User: The target is a pectinesterase inhibitor domain-containing protein from Liquidambar formosana. Where does this 73-residue minibinder meet it?

Target: MKSLMSLTTIFLLISQFSVLADDNLIEKTCKQTPFYDLCVATLQNDSRSTSGNVPALGGIMVDAVAVKATELLHHIQELLKGTTDPKVKRSLKECASIYHAVRDADVPQATQAFAFGNYKFAEQAMNDAANEADTCQSKFVRSPLTVSNKNEHDLATVAASIAKFLL

Starting binder: MSRRGRDPNGRFSEEAWERLRSLKFAIKATIRLRRSVASLSDGDDYDDILDDLDAAKDALASARRRLWERLKA

A model of the two together, with the target as the first chain:
Amino acid sequence: MKSLMSLTTIFLLISQFSVLADDNLIEKTCKQTPFYDLCVATLQNDSRSTSGNVPALGGIMVDAVAVKATELLHHIQELLKGTTDPKVKRSLKECASIYHAVRDADVPQATQAFAFGNYKFAEQAMNDAANEADTCQSKFVRSPLTVSNKNEHDLATVAASIAKFLL
Amino acid sequence: MSRRGRDPNGRFSEEAWERLRSLKFAIKATIRLRRSVASLSDGDDYDDILDDLDAAKDALASARRRLWERLKA
Repeated sequence: MKSLMSLTTIFLLISQFSVLADDNLIEKTCKQTPFYDLCVATLQNDSRSTSGNVPALGGIMVDAVAVKATELLHHIQELLKGTTDPKVKRSLKECASIYHAVRDADVPQATQAFAFGNYKFAEQAMNDAANEADTCQSKFVRSPLTVSNKNEHDLATVAASIAKFLL
Repeated sequence: MSRRGRDPNGRFSEEAWERLRSLKFAIKATIRLRRSVASLSDGDDYDDILDDLDAAKDALASARRRLWERLKA
């Protein structure tokens, strides 16, 4: 027996190298963002990150913005069922319009811009989404959406920062 | 090296992206108009107009999607 390396050993070495390379890319990418821990956690929880490049990581982050916008819209609808204060009810309806704009306009623009390599337009759309989250938050004296609005703002800012890094 | 159906002049490609961005703003403007009309009444007085604005937003989103598909071809 002259060979000391089995197919299993070669496979394990290739698999280990691939995992380390993907983790390094996520860390390098997230260092370019103002929310490193959120960036790393979001990308590590998405299986598409293990086979991605930096633009693909940007697209994953845009998808996270979209998922959070949908969750916010569902949460707003539930709050509207139980809200009797007219000022809070109006602010919740304004936030619903805001997050429809994020999901229906900002997200498609950023997704397509990342996929087609026009990172200027991805950055602009995700900055708009971050500003929309802040606008929703500003509609309340005591917001029932503070944690969710901040999470959406921060996710969109990470996506915008990844796009800016690609410029 | 690779031909990908892009505008060979580059400038047309930039202008095409500006049109996609303009459609994004039209969608957002229509959503804002819907909220503004909805704020005129606490009830359902304007539901038919709100339905029309929803259809307009959907038509703009469809037009934007169709433009995107044409540009990436």

Advisor: Its two helices cover a mostly helical site, with acidic Asp104, Asp106 and Asp128 between His100 at one end and Phe116 and Phe121 at the other. Here, residues numbered 90 and above are the target's, and the rest are the binder's. All structures and outcomes are computed rather than measured, so real binding may differ. Each round is compared with the reference, the best design so far.

User: In helix 2, Lys72 rests against Phe116. What does Lys72 to Asn do?

Advisor: It comes out behind in the prediction. Asn still touches Phe116, so the contacts leave this unexplained.

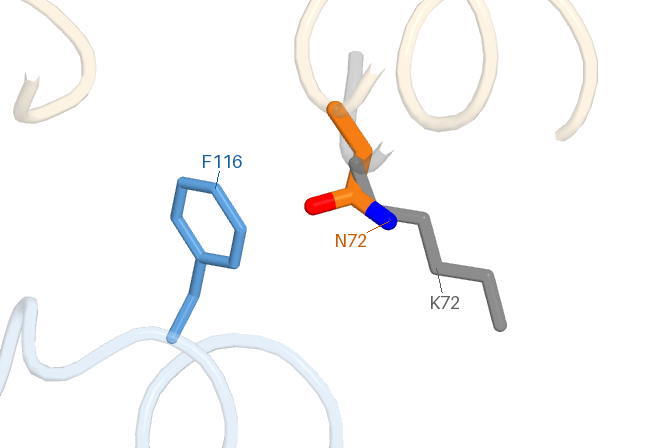
Lys72 to Asn beside Phe116, with the old side chain gray, the new orange and the target blue. In every panel, a dashed line is a polar contact in that particular model; only those that persist from model to model count as bonds in the text.

User: Arg21 touches Phe121 and hydrogen-bonds to Gln124, Arg35 meets Glu94 and Ser97 near Arg90, and Trp68 covers Gln112 and Phe116. What about Arg21 to Gln, Arg35 to Tyr and Trp68 to Met?

Advisor: A predicted gain makes this the reference. Gln21 and Met68 keep those contacts, while Tyr35 lies against Ala96, Ser97 and His100, hydrogen-bonding to the histidine. Relieving repulsion from Arg90 may help, but no mutation can be credited alone.

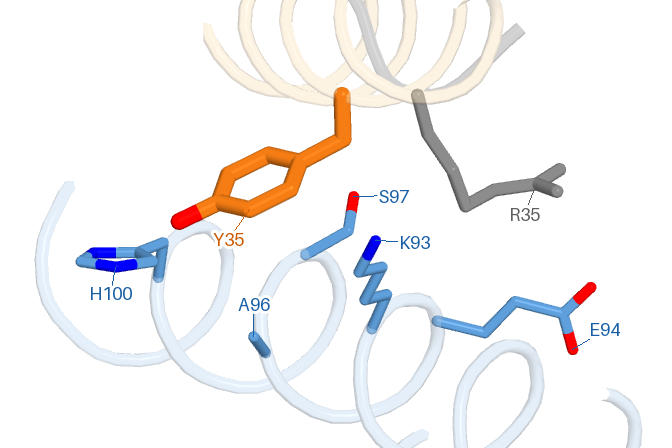
Arg35 to Tyr near Glu94, Ala96, Ser97 and His100.

User: In helix 1, Phe25 grazes Asp128. And Phe25 to Leu?

Advisor: That is a predicted loss. Leu has no lasting contact, and Gln21 loses its bond to Gln124, suggesting an indirect effect.

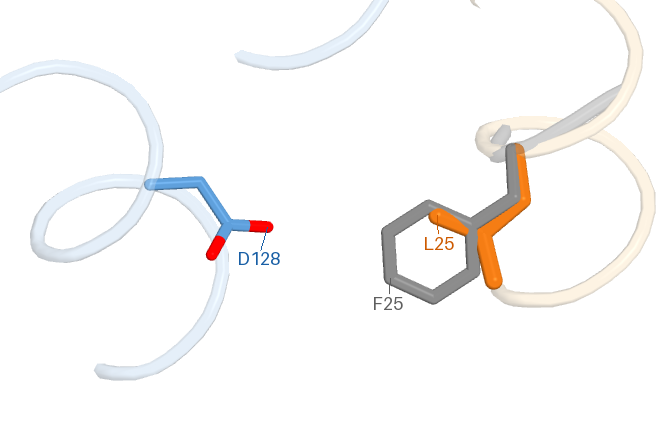
Phe25 to Leu near Asp128.

User: Ile31 sits against Ser97, His100 and Ala101. How does Ile31 to Glu fare?

Advisor: It is predicted to be damaging. Glu hydrogen-bonds to Ser97 but leaves Ala101, and Lys57 loses its salt bridge to Asp104. Negative charge probably fits poorly near that aspartate.

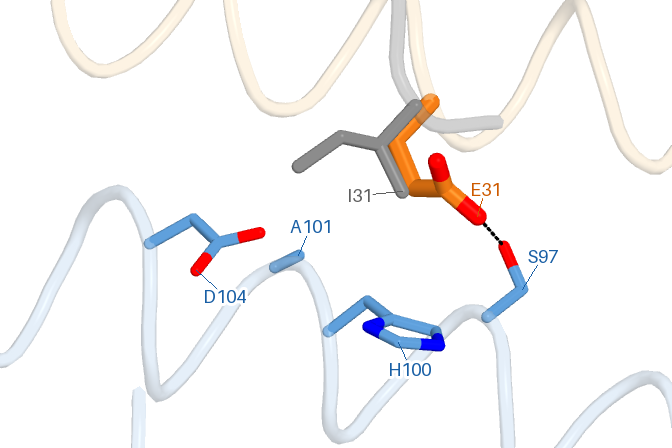
Ile31 to Glu among Ser97, His100, Ala101 and Asp104.

User: Glu18 leans on Phe121. What about Glu18 to Asp?

Advisor: The prediction puts it behind. Asp keeps the charge but only skims the ring, perhaps because it is shorter.

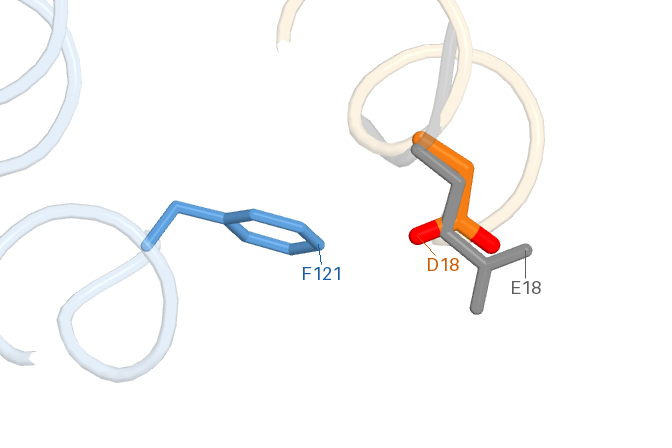
Glu18 to Asp beside Phe121.

User: Ile27 touches Ala105, while Ile31 and Tyr35 share Ser97 and His100. What of Ile27 to Leu, Ile31 to Glu and Tyr35 to Lys?

Advisor: The predicted loss is large, and the binder cannot be placed reliably. Charging two packing positions may be responsible, though the mutations cannot be separated.

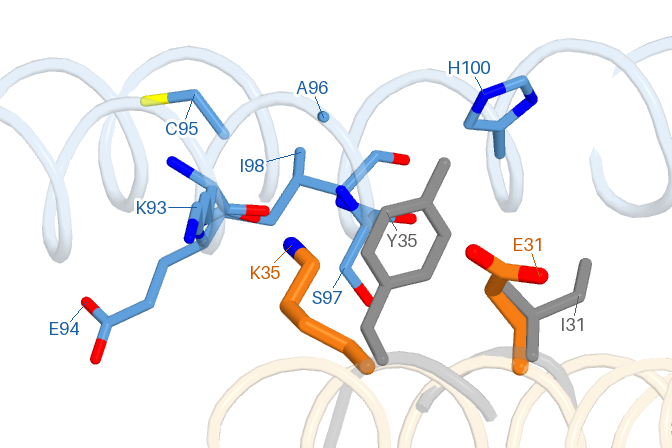
Tyr35 to Lys and Ile31 to Glu, overlaid on the reference pose near Ala96, Ser97 and His100.

User: Arg64, in helix 2, hydrogen-bonds to Gln109 and Gln112. And Arg64 to Gly?

Advisor: It comes out behind in the prediction. Gly has no side chain to reach either glutamine and may also loosen the helix.

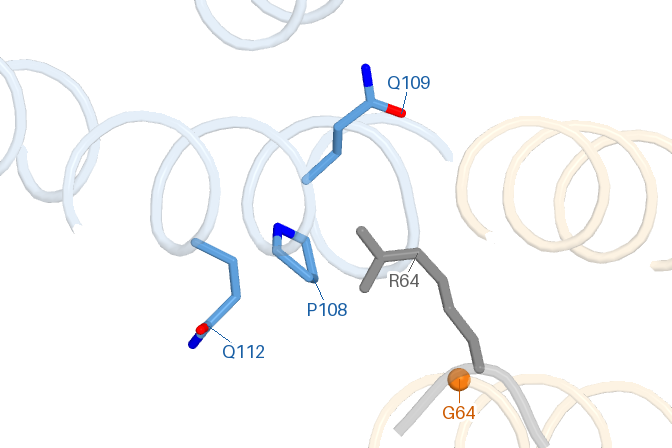
Arg64 to Gly near Gln109 and Gln112.

User: Lys24, in helix 1, touches Ala105 and Gln109 and forms salt bridges with Asp106 and Asp128. What does Lys24 to Arg do?

Advisor: It is predicted to be advantageous and joins the reference. Arg keeps those contacts, reaches Ala125 and hydrogen-bonds to Gln109. Its broad guanidinium group probably serves more partners than lysine's amine can.

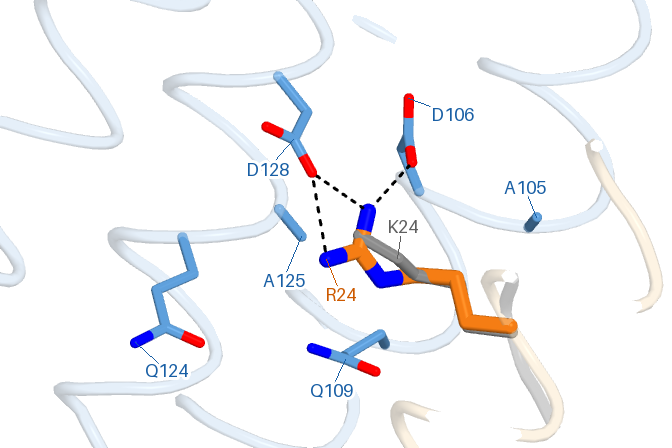
Lys24 to Arg among Asp106, Gln109, Ala125 and Asp128.

User: Ile31 meets Ser97, His100 and Ala101, Lys57 pairs with Asp104, and Arg64 contacts Gln109 and Gln112. What about Ile31 to Lys, Lys57 to Tyr and Arg64 to Tyr?

Advisor: Together they give a predicted loss. Tyr57 hydrogen-bonds to Ala101 and Asp104, and Tyr64 to Ala105 and Gln109, but Lys31 retains only Ser97. The new bonds may not repay the lost packing and salt bridge.

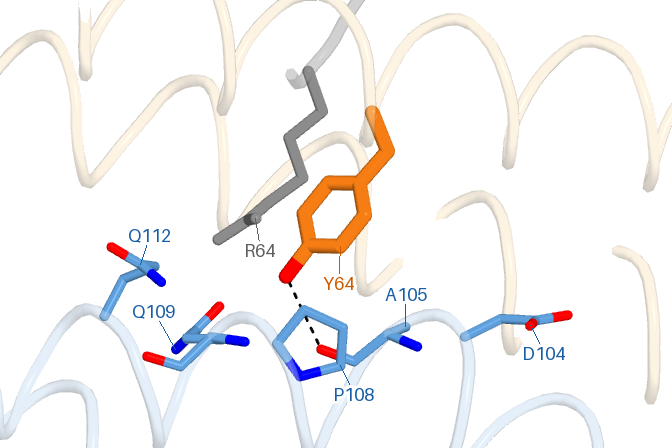
Arg64 to Tyr near Ala105, Gln109 and Gln112.

User: Gln21 contacts Gln109, Phe121 and Gln124, Ile27 touches Ala105, and Tyr35 bonds to His100. How about Gln21 to Thr, Ile27 to Trp and Tyr35 to Gln?

Advisor: This falls far behind in the prediction. Trp27 adds Ala101 and Asp104, but Thr21 keeps only Gln109, Gln35 leaves His100, and the Lys57 salt bridge disappears. Those losses plausibly outweigh the added packing.

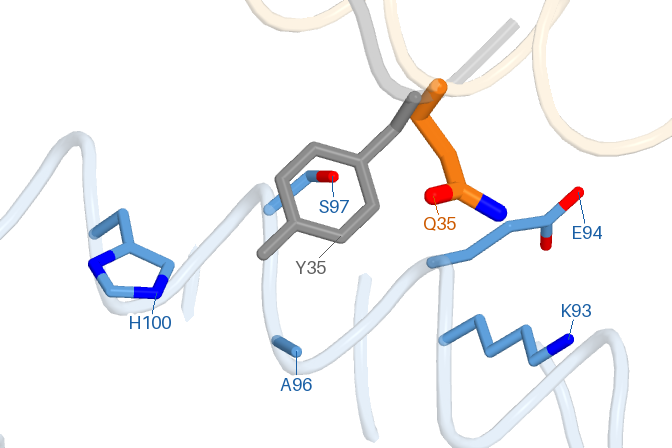
Tyr35 to Gln near Lys93, Ser97 and His100.

User: The loop residue Phe12 touches Phe116 and has a backbone hydrogen bond with Asn118. And Phe12 to Ile?

Advisor: It comes out ahead in the prediction and becomes the reference. Ile keeps the backbone bond and gives up Phe116, so the contacts do not explain the gain.

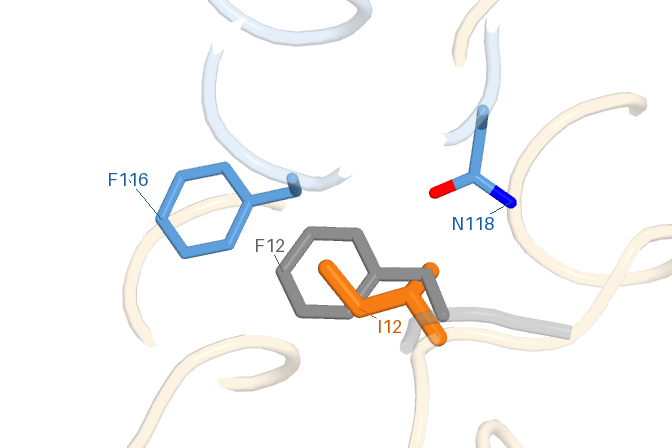
Phe12 to Ile beside Phe116 and Asn118.

User: Next door, Arg11 hydrogen-bonds to the backbone of Gly117. What about Arg11 to Met?

Advisor: It is predicted to be tolerated, and the reference stays. Met merely brushes Phe116, suggesting the Gly117 bond is dispensable.

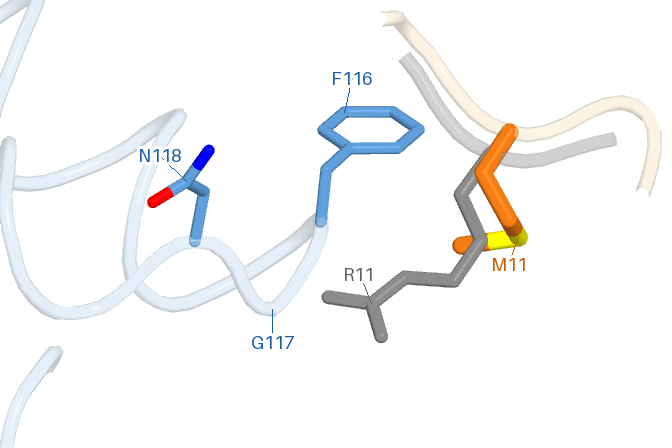
Arg11 to Met near Phe116, Gly117 and Asn118.

User: Phe25 still grazes Asp128. What does Phe25 to Ile do?

Advisor: The prediction is about level, so Phe remains. Ile makes no lasting contact, like Leu, but here Gln21 keeps its bond to Gln124, which may account for the difference.

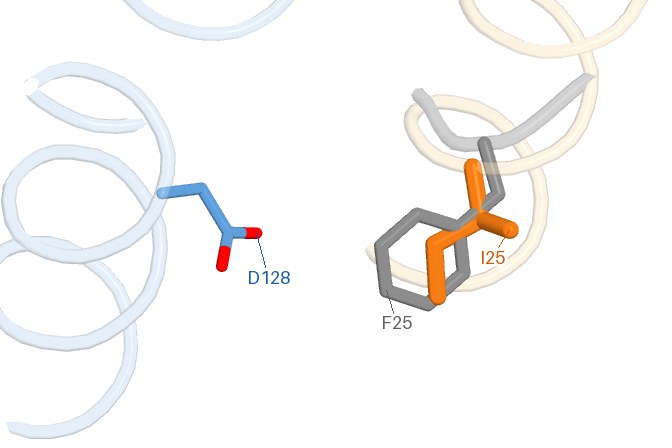
Phe25 to Ile near Asp128.

User: Ile12 bonds to Asn118, Ile31 lies by His100, and Lys72 touches Phe116. What of Ile12 to Asn, Ile31 to Tyr and Lys72 to Glu?

Advisor: The set is predicted to be tolerated but is not carried forward. Asn12 and Glu72 disengage, while Tyr31 packs against His100 and Ala101 and hydrogen-bonds to Asp104. Gains and losses may cancel.

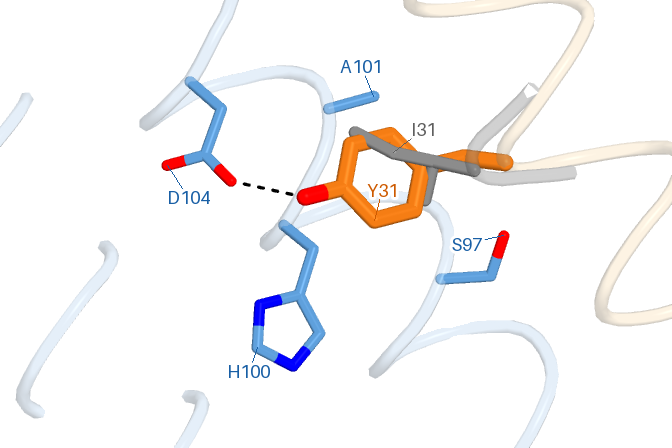
Ile31 to Tyr among Ser97, His100, Ala101 and Asp104.

User: With Glu18 still against Phe121, how does Glu18 to Ala fare?

Advisor: It comes out about even in the prediction, leaving the reference unchanged. Ala hardly reaches Phe121 either, so shortness alone cannot explain the earlier result with Asp. Alanine's greater liking for helices might.

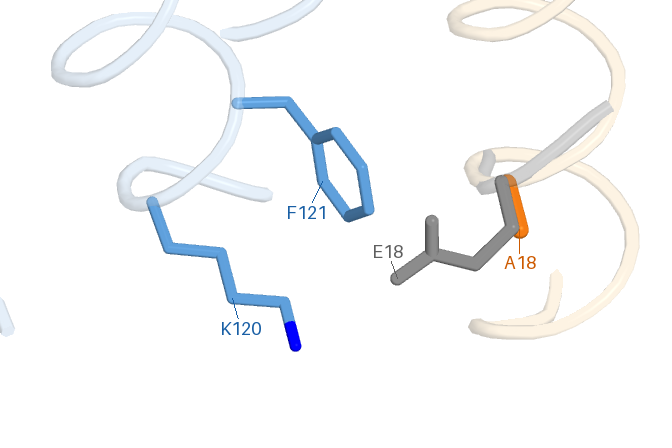
Glu18 to Ala near Lys120 and Phe121.

User: Arg11 bonds to Gly117, Gln21 to Gln109 and Gln124, and Arg24 pairs with Asp106 and Asp128. What about Arg11 to Asn, Gln21 to His and Arg24 to Tyr?

Advisor: They are predicted to be severely damaging. Asn11 loses contact, His21 leaves Gln109, and Tyr24 replaces the salt bridges with hydrogen bonds. Removing positive charge between the aspartates is a likely cause, though it is not isolated.

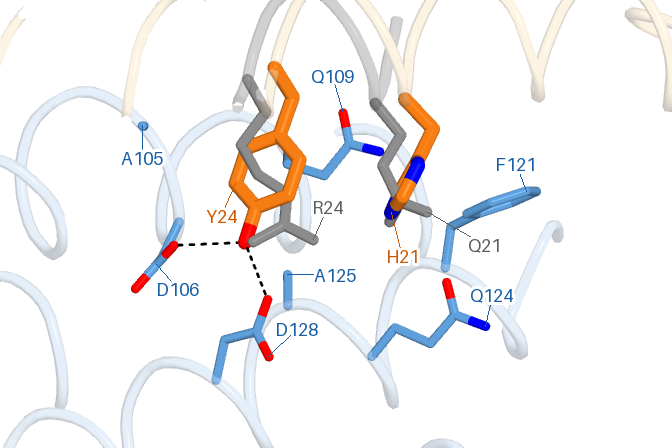
Arg24 to Tyr and Gln21 to His near Asp106, Gln109, Gln124 and Asp128.

User: Trp17 nestles among Gln112, Ala113, Asn118 and Phe121, Gln21 contacts Gln109, Phe121 and Gln124, and Lys57 pairs with Asp104. And Trp17 to Ser, Gln21 to Tyr and Lys57 to Tyr?

Advisor: A large predicted loss follows. Tyr57 still meets Asp104, but Ser17 scarcely reaches the target, Tyr21 has no stable partner, and Glu14 loses its salt bridge to Lys120. Without the large indole ring, this end of the interface may come loose, although the other mutations could contribute.

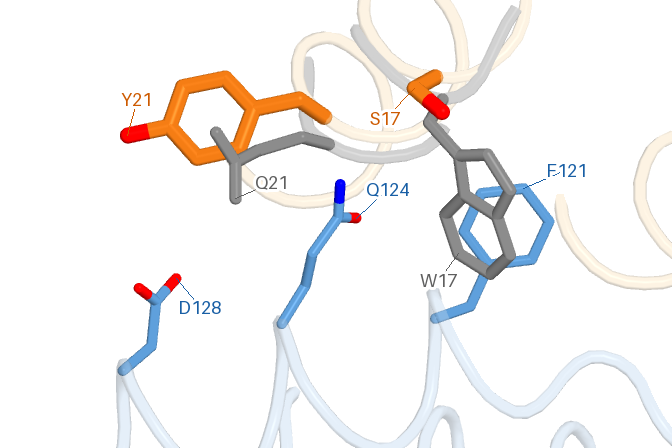
Trp17 to Ser and Gln21 to Tyr near Phe121, Gln124 and Asp128, with the reference overlaid on the new pose.

User: Which design is best overall?

Advisor: The one carrying Phe12 to Ile, Arg21 to Gln, Lys24 to Arg, Arg35 to Tyr and Trp68 to Met. It comes out far ahead of the start in the prediction, with a confidently modelled interface.

Final binder: MSRRGRDPNGRISEEAWERLQSLRFAIKATIRLRYSVASLSDGDDYDDILDDLDAAKDALASARRRLMERLKA

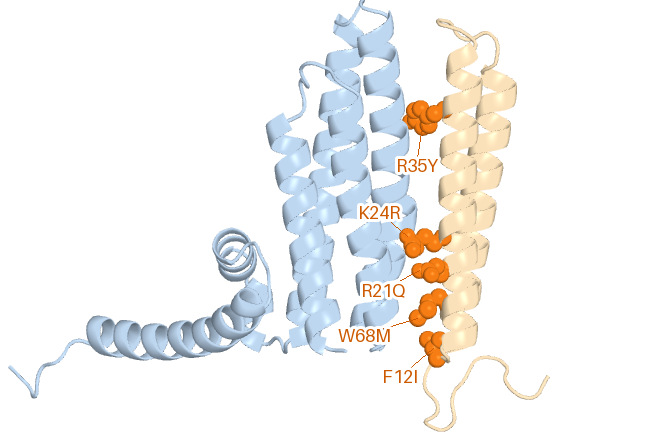
The final complex, with the target pale blue, the binder pale orange and the changed side chains as orange spheres.

User: What does this target want from a binder?

Advisor: The predictions favor a positive charge on helix 1 between Asp106 and Asp128, with Arg24 preferred to Lys and Lys28 alongside. Toward His100, they favor uncharged packing from Ile27, Ile31 and Tyr35. Toward Phe121, they favor the large aromatic Trp17 and the hydrogen-bonding Gln21. Evidence for both flanks comes mostly from combined mutations. On helix 2, they favor long side chains: Arg64 reaching Gln109 and Gln112, Lys57 pairing with Asp104, and Met68 and Lys72 against Phe116.

Position 12 does better with Ile than Phe, and positions 11, 18 and 25 accept some substitutions. The predictions argue against charge at 31, Asp at 18, Leu at 25, Gly at 64 and Asn at 72, and most strongly against the combinations that removed Trp17, Arg24 or Tyr35.